# Nanobody design against a bacterial DNA-binding protein

Target, a DNA-binding protein from bacteria: MTEAARVQPATGELCLPLADDLLRGADAIAEFIFGSAKHRRKIYYYANDAKIRMPHFRIGSVICARKSTLLEWVSRQENMR

Starting binder, a nanobody (both chains numbered sequentially): EVQLVESGGGLVQPGGSLRLSCAASGFTFSNMYMSWVRQAPGKGLEWVAVINWNSRKIDYVDSVKGRFTISRDNAKKSLYLQMNSLRAEDTAVYYCARVTLLTLFQGPDDAVRGQGTLVTVSS

Modelled complex:
Amino acid sequence: MTEAARVQPATGELCLPLADDLLRGADAIAEFIFGSAKHRRKIYYYANDAKIRMPHFRIGSVICARKSTLLEWVSRQENMR
Amino acid sequence: EVQLVESGGGLVQPGGSLRLSCAASGFTFSNMYMSWVRQAPGKGLEWVAVINWNSRKIDYVDSVKGRFTISRDNAKKSLYLQMNSLRAEDTAVYYCARVTLLTLFQGPDDAVRGQGTLVTVSS
């Protein structure tokens, strides 16, 4: 029961698509959404204080986000009107 | 600072082909949507094609589907547009554009773009 369920995928393709989908740090997220790392303060606002919070997670103190979930988050903002 | 330099435009007869190239710098190319936009004489900017960071999501304006192919090389920070079966109505200045997530929904006027390359399709 347990040992067969633990066999790792031979390809590891899930890790590669996730790595390609990852933005690490407020600067990278700000560039992706707004076009410049100078908008990094907006990233902390949207992560912590916005009514519909930006999807994110942290690795240590470093804020991270996935490009795909950010696309969905922005799409939701447009549709809320 | 963002720089986008287009090349490959020129004069071509109807039915001909051209390949446009764009060299990008000043941003993390492999993280961004990229696009070709065009402006025909006396007209506004029009999305031609859009490609996401890993080339898995590609869209075209209907008038070029089946004739144009957008592609990118993230290692070379380069964007390409292969244009086949060119028509007179494809005559325009073509711009390489870096597209933020928000500009993807707002339209091509807000996209950072280069100086453009002229494509003229004429008999």
């Amino acid at each position: 029961m347990t040992e067969a369920a633990r066999v790792q995928p031979a390809t590891g393709e899930l890790c590669l698509p996730l790595a390609d989908d990852l933005l690490r740090g407020a600067d990278a997220i700000a560039e992706f959404i707004f076009g410049s790392a100078k908008h990094r303060r907006k990233i902390y606002y949207y992560a912590n204080d916005a009514k519909i919070r930006m999807p994110h997670f942290r690795i240590g103190s470093v804020i991270c986000a996935r490009k795909s979930t950010l696309l969905e988050w922005v799409s939701r903002q447009e549709n809320m009107r | 600072e963002v720089q986008l330099v287009e090349s490959g435009g020129g004069l071509v007869q109807p039915g001909g082909s051209l390949r446009l190239s764009c060299a990008a710098s000043g941003f993390t190319f492999s993280n961004m949507y990229m696009s070709w936009v065009r402006q025909a004489p006396g007209k506004g900017l029009e999305w031609v094609a859009v490609i996401n960071w890993n080339s898995r999501k590609i869209d075209y304006v209907d008038s070029v589907k089946g004739r144009f192919t957008i592609s990118r090389d993230n290692a070379k920070k380069s964007l390409y547009l292969q244009m086949n079966s060119l028509r007179a109505e494809d005559t325009a200045v073509y711009y390489c554009a870096r597209v933020t997530l928000l500009t993807l929904f707002q339209g091509p006027d807000d996209a950072v773009r280069g100086q453009g390359t002229l494509v003229t399709v004429s008999s």

All structures and binding outcomes described here were predicted by computation, and none was measured in an experiment.

## 1. Positions 27 and 101

With tryptophan in place of Phe27 and isoleucine in place of Leu101, the binder was predicted to form a less stable complex than the starting design. Its Phe27, in CDR1, had only grazed target Glu31. Leu101, in CDR3, had nestled against a hydrophobic patch of target Phe32, Ile33, Leu70, Leu71 and Val74, with a backbone-to-backbone hydrogen bond to Phe32.

The mutant could not be placed reliably on the target. Isoleucine branches closer to the backbone than leucine and may have fitted the patch poorly, although the bulky tryptophan could also have been responsible. The starting sequence remained the working design.

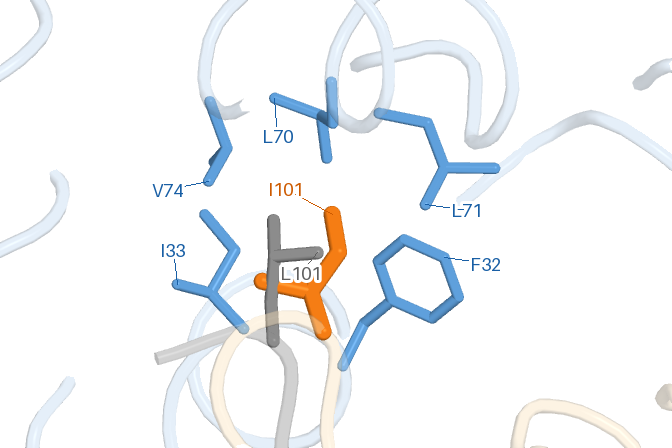
Isoleucine (new side chain, orange) in place of Leu101 (old side chain, gray), with target Phe32, Ile33, Leu70, Leu71 and Val74 in blue. Dashes in these pictures mark polar contacts in a single prediction; the discussion ignores those that don't recur across predictions.

## 2. Position 105

Predicted binding by the mutant with threonine in place of Phe105 resembled that of the working design. The CDR3 phenylalanine had lain along a target helix, against Leu71, Val74, Ser75 and Glu78, whereas the small threonine reached only Glu78. The ring's extra packing apparently added little overall. The swap was not adopted.

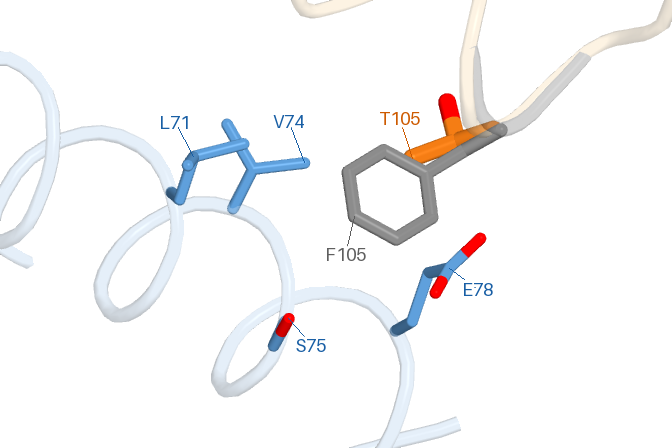
Threonine in place of Phe105, with target Leu71, Val74, Ser75 and Glu78.

## 3. Positions 56 and 101

For glutamate in place of Arg56 and aspartate in place of Leu101, the computed binding verdict was strongly unfavorable. The binder's Arg56, in CDR2, had no lasting contact to lose, while Leu101 had occupied the hydrophobic patch. Burying a carboxylate among nonpolar side chains is costly, which made the aspartate the likelier cause. No dependable model of the complex emerged to confirm this, and both swaps were dropped.

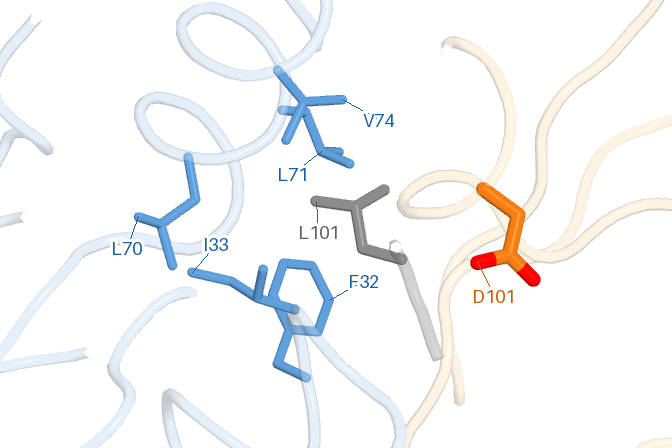
Aspartate in place of Leu101, with target Phe32, Ile33, Leu70, Leu71 and Val74.

## 4. Position 53

Once the binder acquired tyrosine in place of Trp53, the complex was expected to be less stable. The CDR2 tryptophan had rested against target Phe32 and Lys67, and with tyrosine the binding arrangement became uncertain. This single swap suggested that an aromatic ring alone was not enough, perhaps because the broader indole covered those residues better. Trp53 stayed.

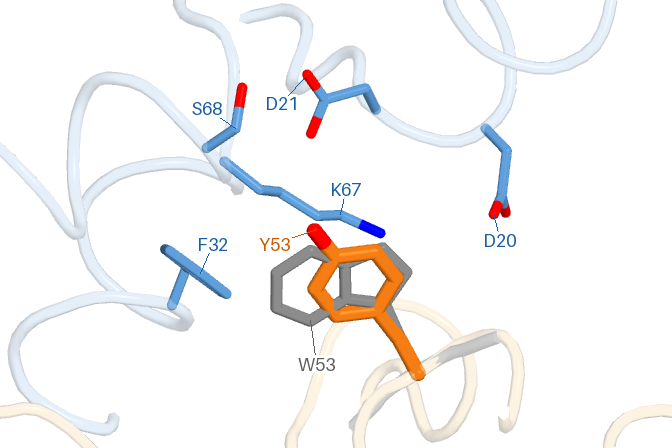
Tyrosine in place of Trp53, overlaid on the earlier design's pose, with target Asp20, Asp21, Phe32, Lys67 and Ser68.

## 5. Positions 28 and 101

Modelled binding with leucine in place of Thr28 and isoleucine in place of Leu101 trailed that of the working design. Thr28, in CDR1, had hydrogen-bonded to target Glu31 through its backbone and its side chain, and leucine has no hydroxyl to offer. The mutant had no trustworthy bound structure and was set aside. Isoleucine at 101 had also featured in the first mutant, which cast suspicion on it without isolating its effect.

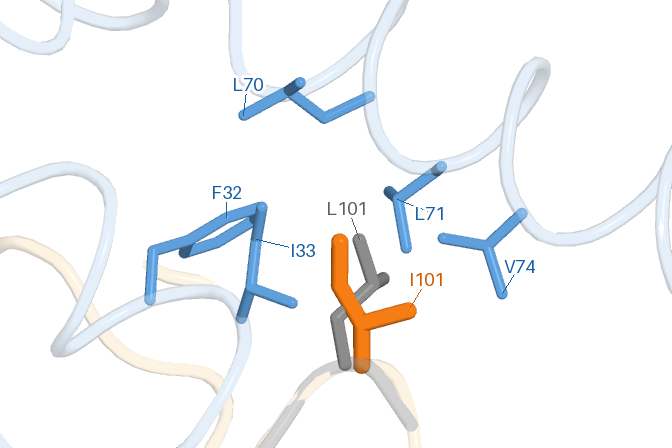
Isoleucine in place of Leu101, beside target Phe32, Ile33, Leu70, Leu71 and Val74.

## 6. Position 27

For tyrosine in place of Phe27, the predicted effect on binding was neutral. Either ring merely brushed target Glu31, so the added hydroxyl seemed to find no useful partner. The working design kept phenylalanine.

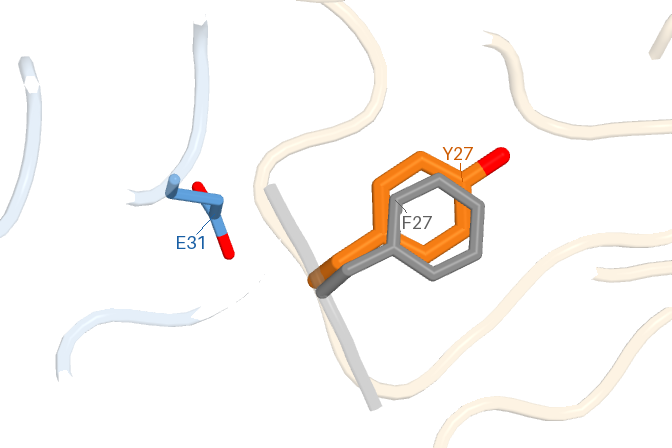
Tyrosine in place of Phe27, with target Glu31.

## 7. Positions 102 and 106

Given isoleucine in place of Leu102 and histidine in place of Gln106, the binder was predicted to form a more stable complex. In CDR3, Ile102 preserved the backbone hydrogen bond to target Ile33 and the packing against Ile33 and Phe34, but lost touch with Val74. The binder's Gln106 had lacked a steady partner, whereas His106 hydrogen-bonded to target Glu78.

A donor facing that carboxylate was a plausible source of the gain. However, the binder also shifted on the target, and neither swap was tested alone. Both entered the working design.

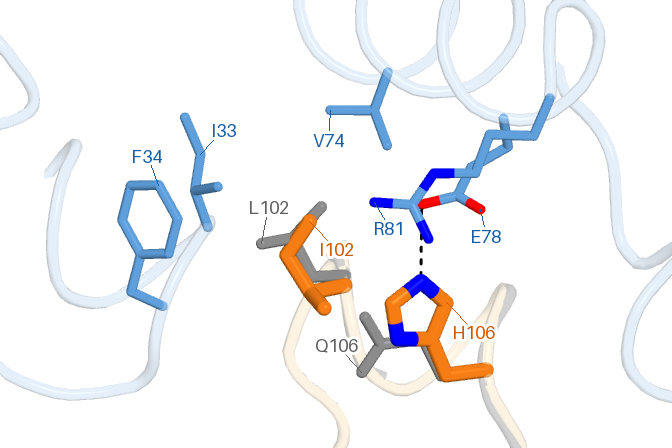
Isoleucine in place of Leu102 and histidine in place of Gln106, with the old binder overlaid on the new pose beside target Ile33, Phe34, Val74, Glu78 and Arg81.

## 8. Positions 57, 103 and 109

With arginine in place of Lys57, aspartate in place of Thr103 and glutamate in place of Asp109, computed binding surpassed that of the working design. Lys57, in CDR2, had skimmed target Val7, and arginine held no persistent contact. Neither CDR3 position engaged the target steadily before or after. The contacts did not explain the gain, but all three swaps were carried forward.

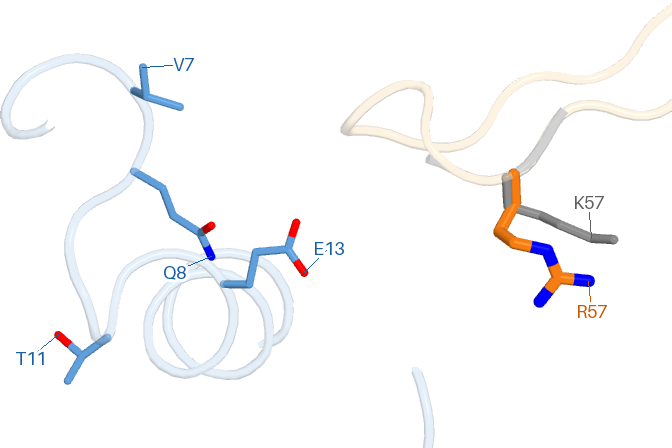
Arginine in place of Lys57, with target Val7, Gln8, Thr11 and Glu13.

## 9. Position 101

The predicted binding verdict on phenylalanine in place of Leu101 was strongly unfavorable. The ring met the same hydrophobic patch and kept the backbone bond to target Phe32, but contacts changed around it. Binder Ser30 gained a backbone hydrogen bond to target Lys67, and binder Trp53 reached target Leu71, while binder Phe105 lost its packing against target Leu71 and Ser75.

The second mutant had shed those Phe105 contacts without evident cost, so a poor fit of the larger, flatter side chain at 101 seemed the better explanation. Leucine was retained.

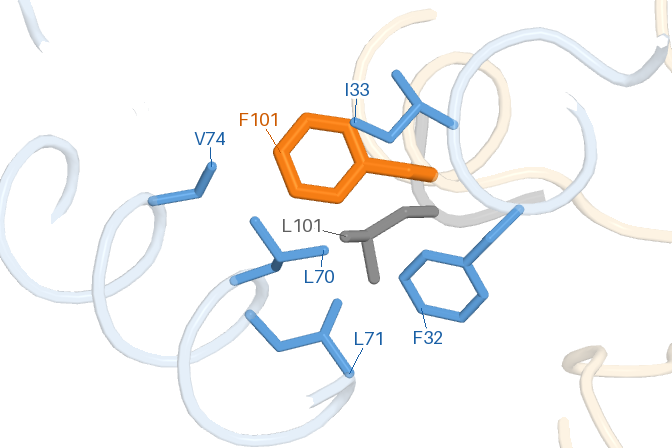
Phenylalanine in place of Leu101, with target Phe32, Ile33, Leu70, Leu71 and Val74.

## 10. Positions 33, 54 and 106

When the binder took phenylalanine in place of Tyr33, aspartate in place of Asn54 and arginine in place of His106, the modelled complex became less stable. Either ring at CDR1 position 33 made only glancing contact with target Phe32 and Leu71. In CDR2, Asp54 put a negative charge near target Asp20, which the neutral asparagine had lightly touched.

The binder's His106 had by now only grazed target Glu78 and Arg81, and arginine found no stable partner. Binder Ser30 gained a backbone hydrogen bond to target Lys67. Repulsion between the aspartates was a plausible but unisolated cause of the decline, and none of the swaps was kept.

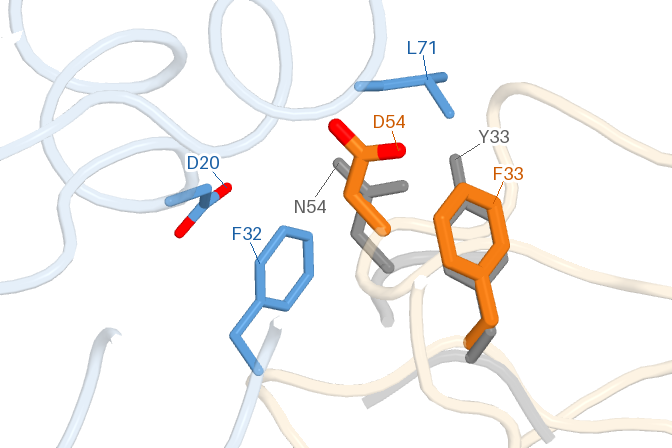
Phenylalanine in place of Tyr33 and aspartate in place of Asn54, with target Asp20, Phe32 and Leu71.

## 11. Positions 32, 101 and 106

Predicted binding with aspartate in place of Met32, phenylalanine in place of Leu101 and lysine in place of His106 fell far behind that of the working design. No convincing bound arrangement was found. The phenylalanine had already been damaging alone. Met32, in CDR1, had leaned on target Glu31 and Phe32, so aspartate there may have added repulsion while removing nonpolar packing. The lysine's effect could not be separated, and the mutant was discarded.

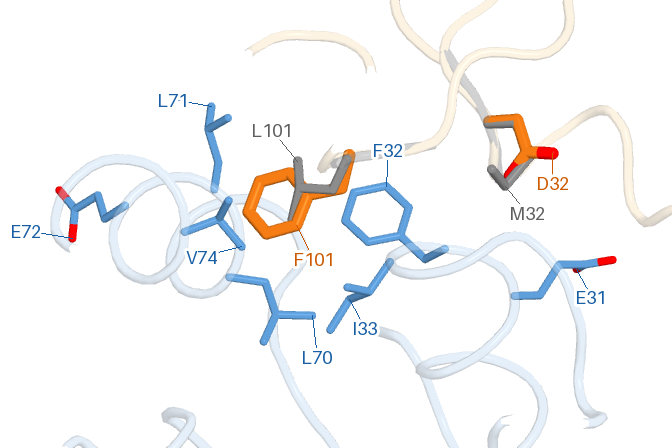
Phenylalanine in place of Leu101 and aspartate in place of Met32, overlaid on the earlier design's pose, with target residues including Glu31, Phe32, Ile33, Leu71 and Val74.

## 12. Positions 102, 103 and 106

For leucine in place of Ile102 and glutamine in place of both Asp103 and His106, the computed binding verdict was unfavorable. Binder Leu102 regained its contact with target Val74, position 103 still had no steady partner, and Gln106 lost the histidine's light contact with target Glu78 and Arg81. This undid the seventh mutant's swaps and supported their joint value, although the change at 103 could have contributed. The working design stood.

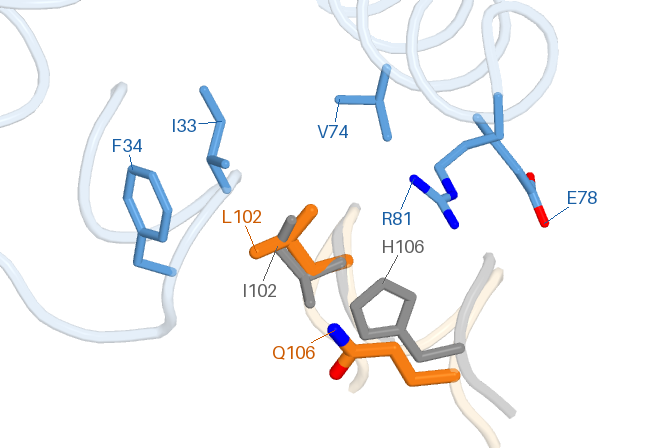
Leucine in place of Ile102 and glutamine in place of His106, with target Ile33, Phe34, Val74, Glu78 and Arg81.

## 13. Positions 31, 101 and 105

With lysine in place of Asn31, tyrosine in place of Leu101 and threonine in place of Phe105, the complex was expected to be far less stable. Its geometry could not be settled. Asn31, in CDR1, had sat against target Leu23 and Lys67 and hydrogen-bonded to the latter, so the new lysine may have faced a like charge. Tyrosine at 101 probably shared phenylalanine's difficulty, whereas Thr105 alone had been tolerated in the starting design. All three swaps were dropped.

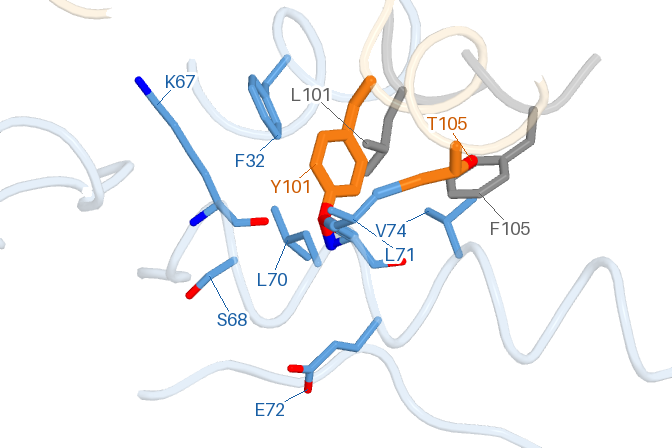
Tyrosine in place of Leu101 and threonine in place of Phe105, with target residues including Phe32, Lys67, Leu70, Leu71 and Val74.

## 14. Positions 31, 33 and 104

Modelled binding with serine in place of Asn31, arginine in place of Tyr33 and glutamate in place of Leu104 trailed that of the working design by a wide margin. Serine may have been too short to preserve the bond to target Lys67. The binder's Tyr33 had brushed target Phe32 and Leu71, and its CDR3 Leu104 had brushed Leu71, so those swaps presumably brought charges to the rim of the hydrophobic patch. With no reliable structure, these readings remained tentative. The mutant was not adopted.

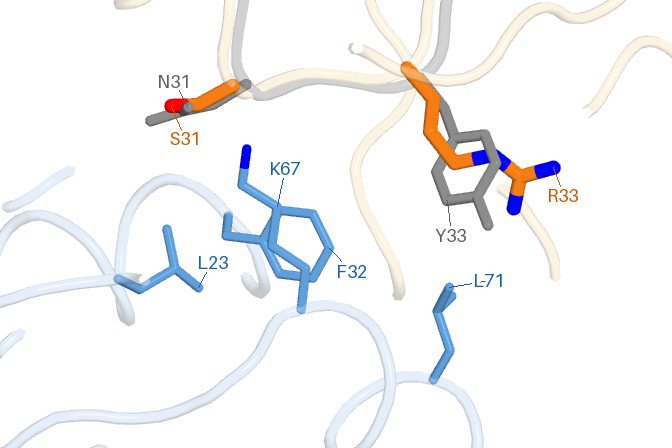
Serine in place of Asn31 and arginine in place of Tyr33, with target Leu23, Phe32, Lys67 and Leu71.

## 15. Position 100

For serine in place of Thr100, the predicted binding verdict was favorable. This CDR3 residue still rested against target Phe34 but gave up its hydrogen bond to the backbone of target Ile33, which instead gained a backbone bond with binder Leu101. Target Glu31 lost its hydrogen bonds to binder Thr28 and formed a salt bridge with binder Arg98. Removing a methyl group may have let the loop settle more snugly against the target. Ser100 joined the working design.

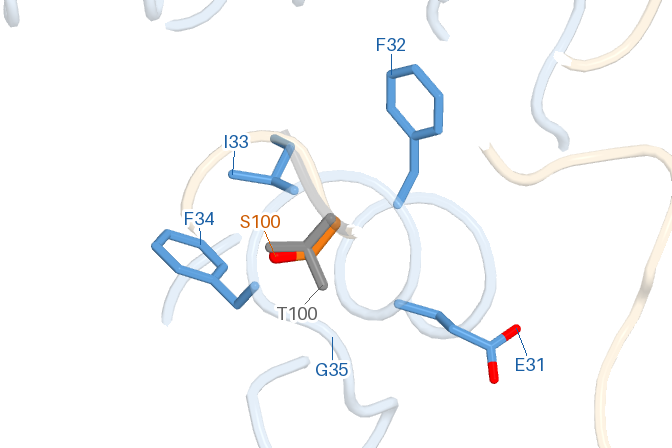
Serine in place of Thr100, with target Glu31, Phe32, Ile33, Phe34 and Gly35.

## 16. Positions 98 and 100

After the binder acquired lysine in place of Arg98 and isoleucine in place of Ser100, the complex was predicted to be far less stable. In CDR3, Lys98 kept the hydrogen bond to the backbone of target Gly35 but lost the salt bridge and packing with Glu31. Binder Ile100 touched target Gly35 as well as Phe34. The binder shifted, and both its Leu101 and its Ile102 lost their backbone bonds to target Ile33.

A bulky residue at 100 may have pushed the loop away, consistent with serine's advantage over threonine, but the shorter reach of lysine could also have mattered. Neither swap was kept.

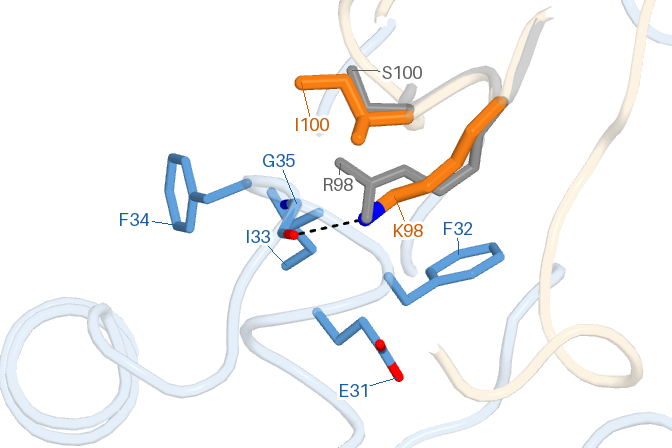
Isoleucine in place of Ser100 and lysine in place of Arg98, with the old binder overlaid on the new pose beside target Glu31, Phe32, Ile33, Phe34 and Gly35.

## The final design

The best design overall was the fifteenth mutant: EVQLVESGGGLVQPGGSLRLSCAASGFTFSNMYMSWVRQAPGKGLEWVAVINWNSRRIDYVDSVKGRFTISRDNAKKSLYLQMNSLRAEDTAVYYCARVSLIDLFHGPEDAVRGQGTLVTVSS

It differed from the start by Arg57, Ser100, Ile102, Asp103, His106 and Glu109. Its predicted binding was far better than that of the starting design, with moderate confidence in the modelled interface.

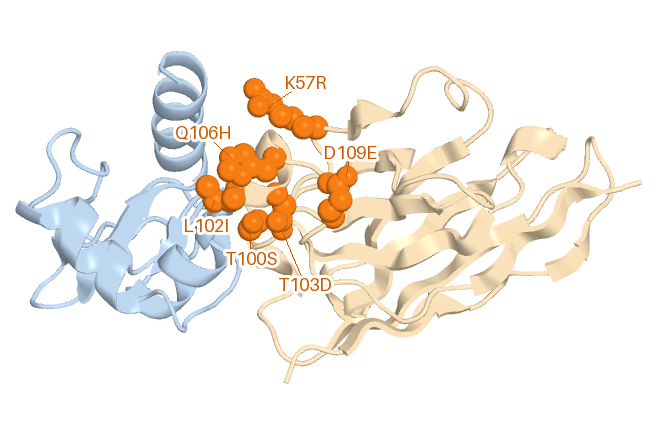
The whole final complex, with the target in pale blue, the binder in pale orange and side chains that differ from the start as orange spheres.

## What this target wanted from a binder

The predictions favored a CDR3 that hydrogen-bonded, backbone to backbone, with target Phe32 and Ile33 and set Leu101 into the patch they formed with Leu70, Leu71 and Val74. Around that anchor, they favored a small serine at binder position 100, an arginine at 98 that reached target Glu31, and nonpolar Ile102 together with His106, a hydrogen-bond partner for target Glu78. The binder's Arg57, Asp103 and Glu109 helped as a group, for no evident reason.

In the other loops, the best design retained the broad ring of Trp53, nonpolar Met32 against target Phe32, and neutral, polar Asn31 beside target Lys67. The starting binder tolerated tyrosine at 27 and threonine at 105.

The predictions argued most consistently against replacing Leu101: every mutant with a beta-branched, aromatic or acidic residue there fared worse, although only phenylalanine was tested alone. They also disfavored tyrosine at 53. On the weaker evidence of combined swaps, they argued against bulk at binder position 100, charges at the rim of the hydrophobic patch, and like charges facing target Asp20, Glu31 or Lys67.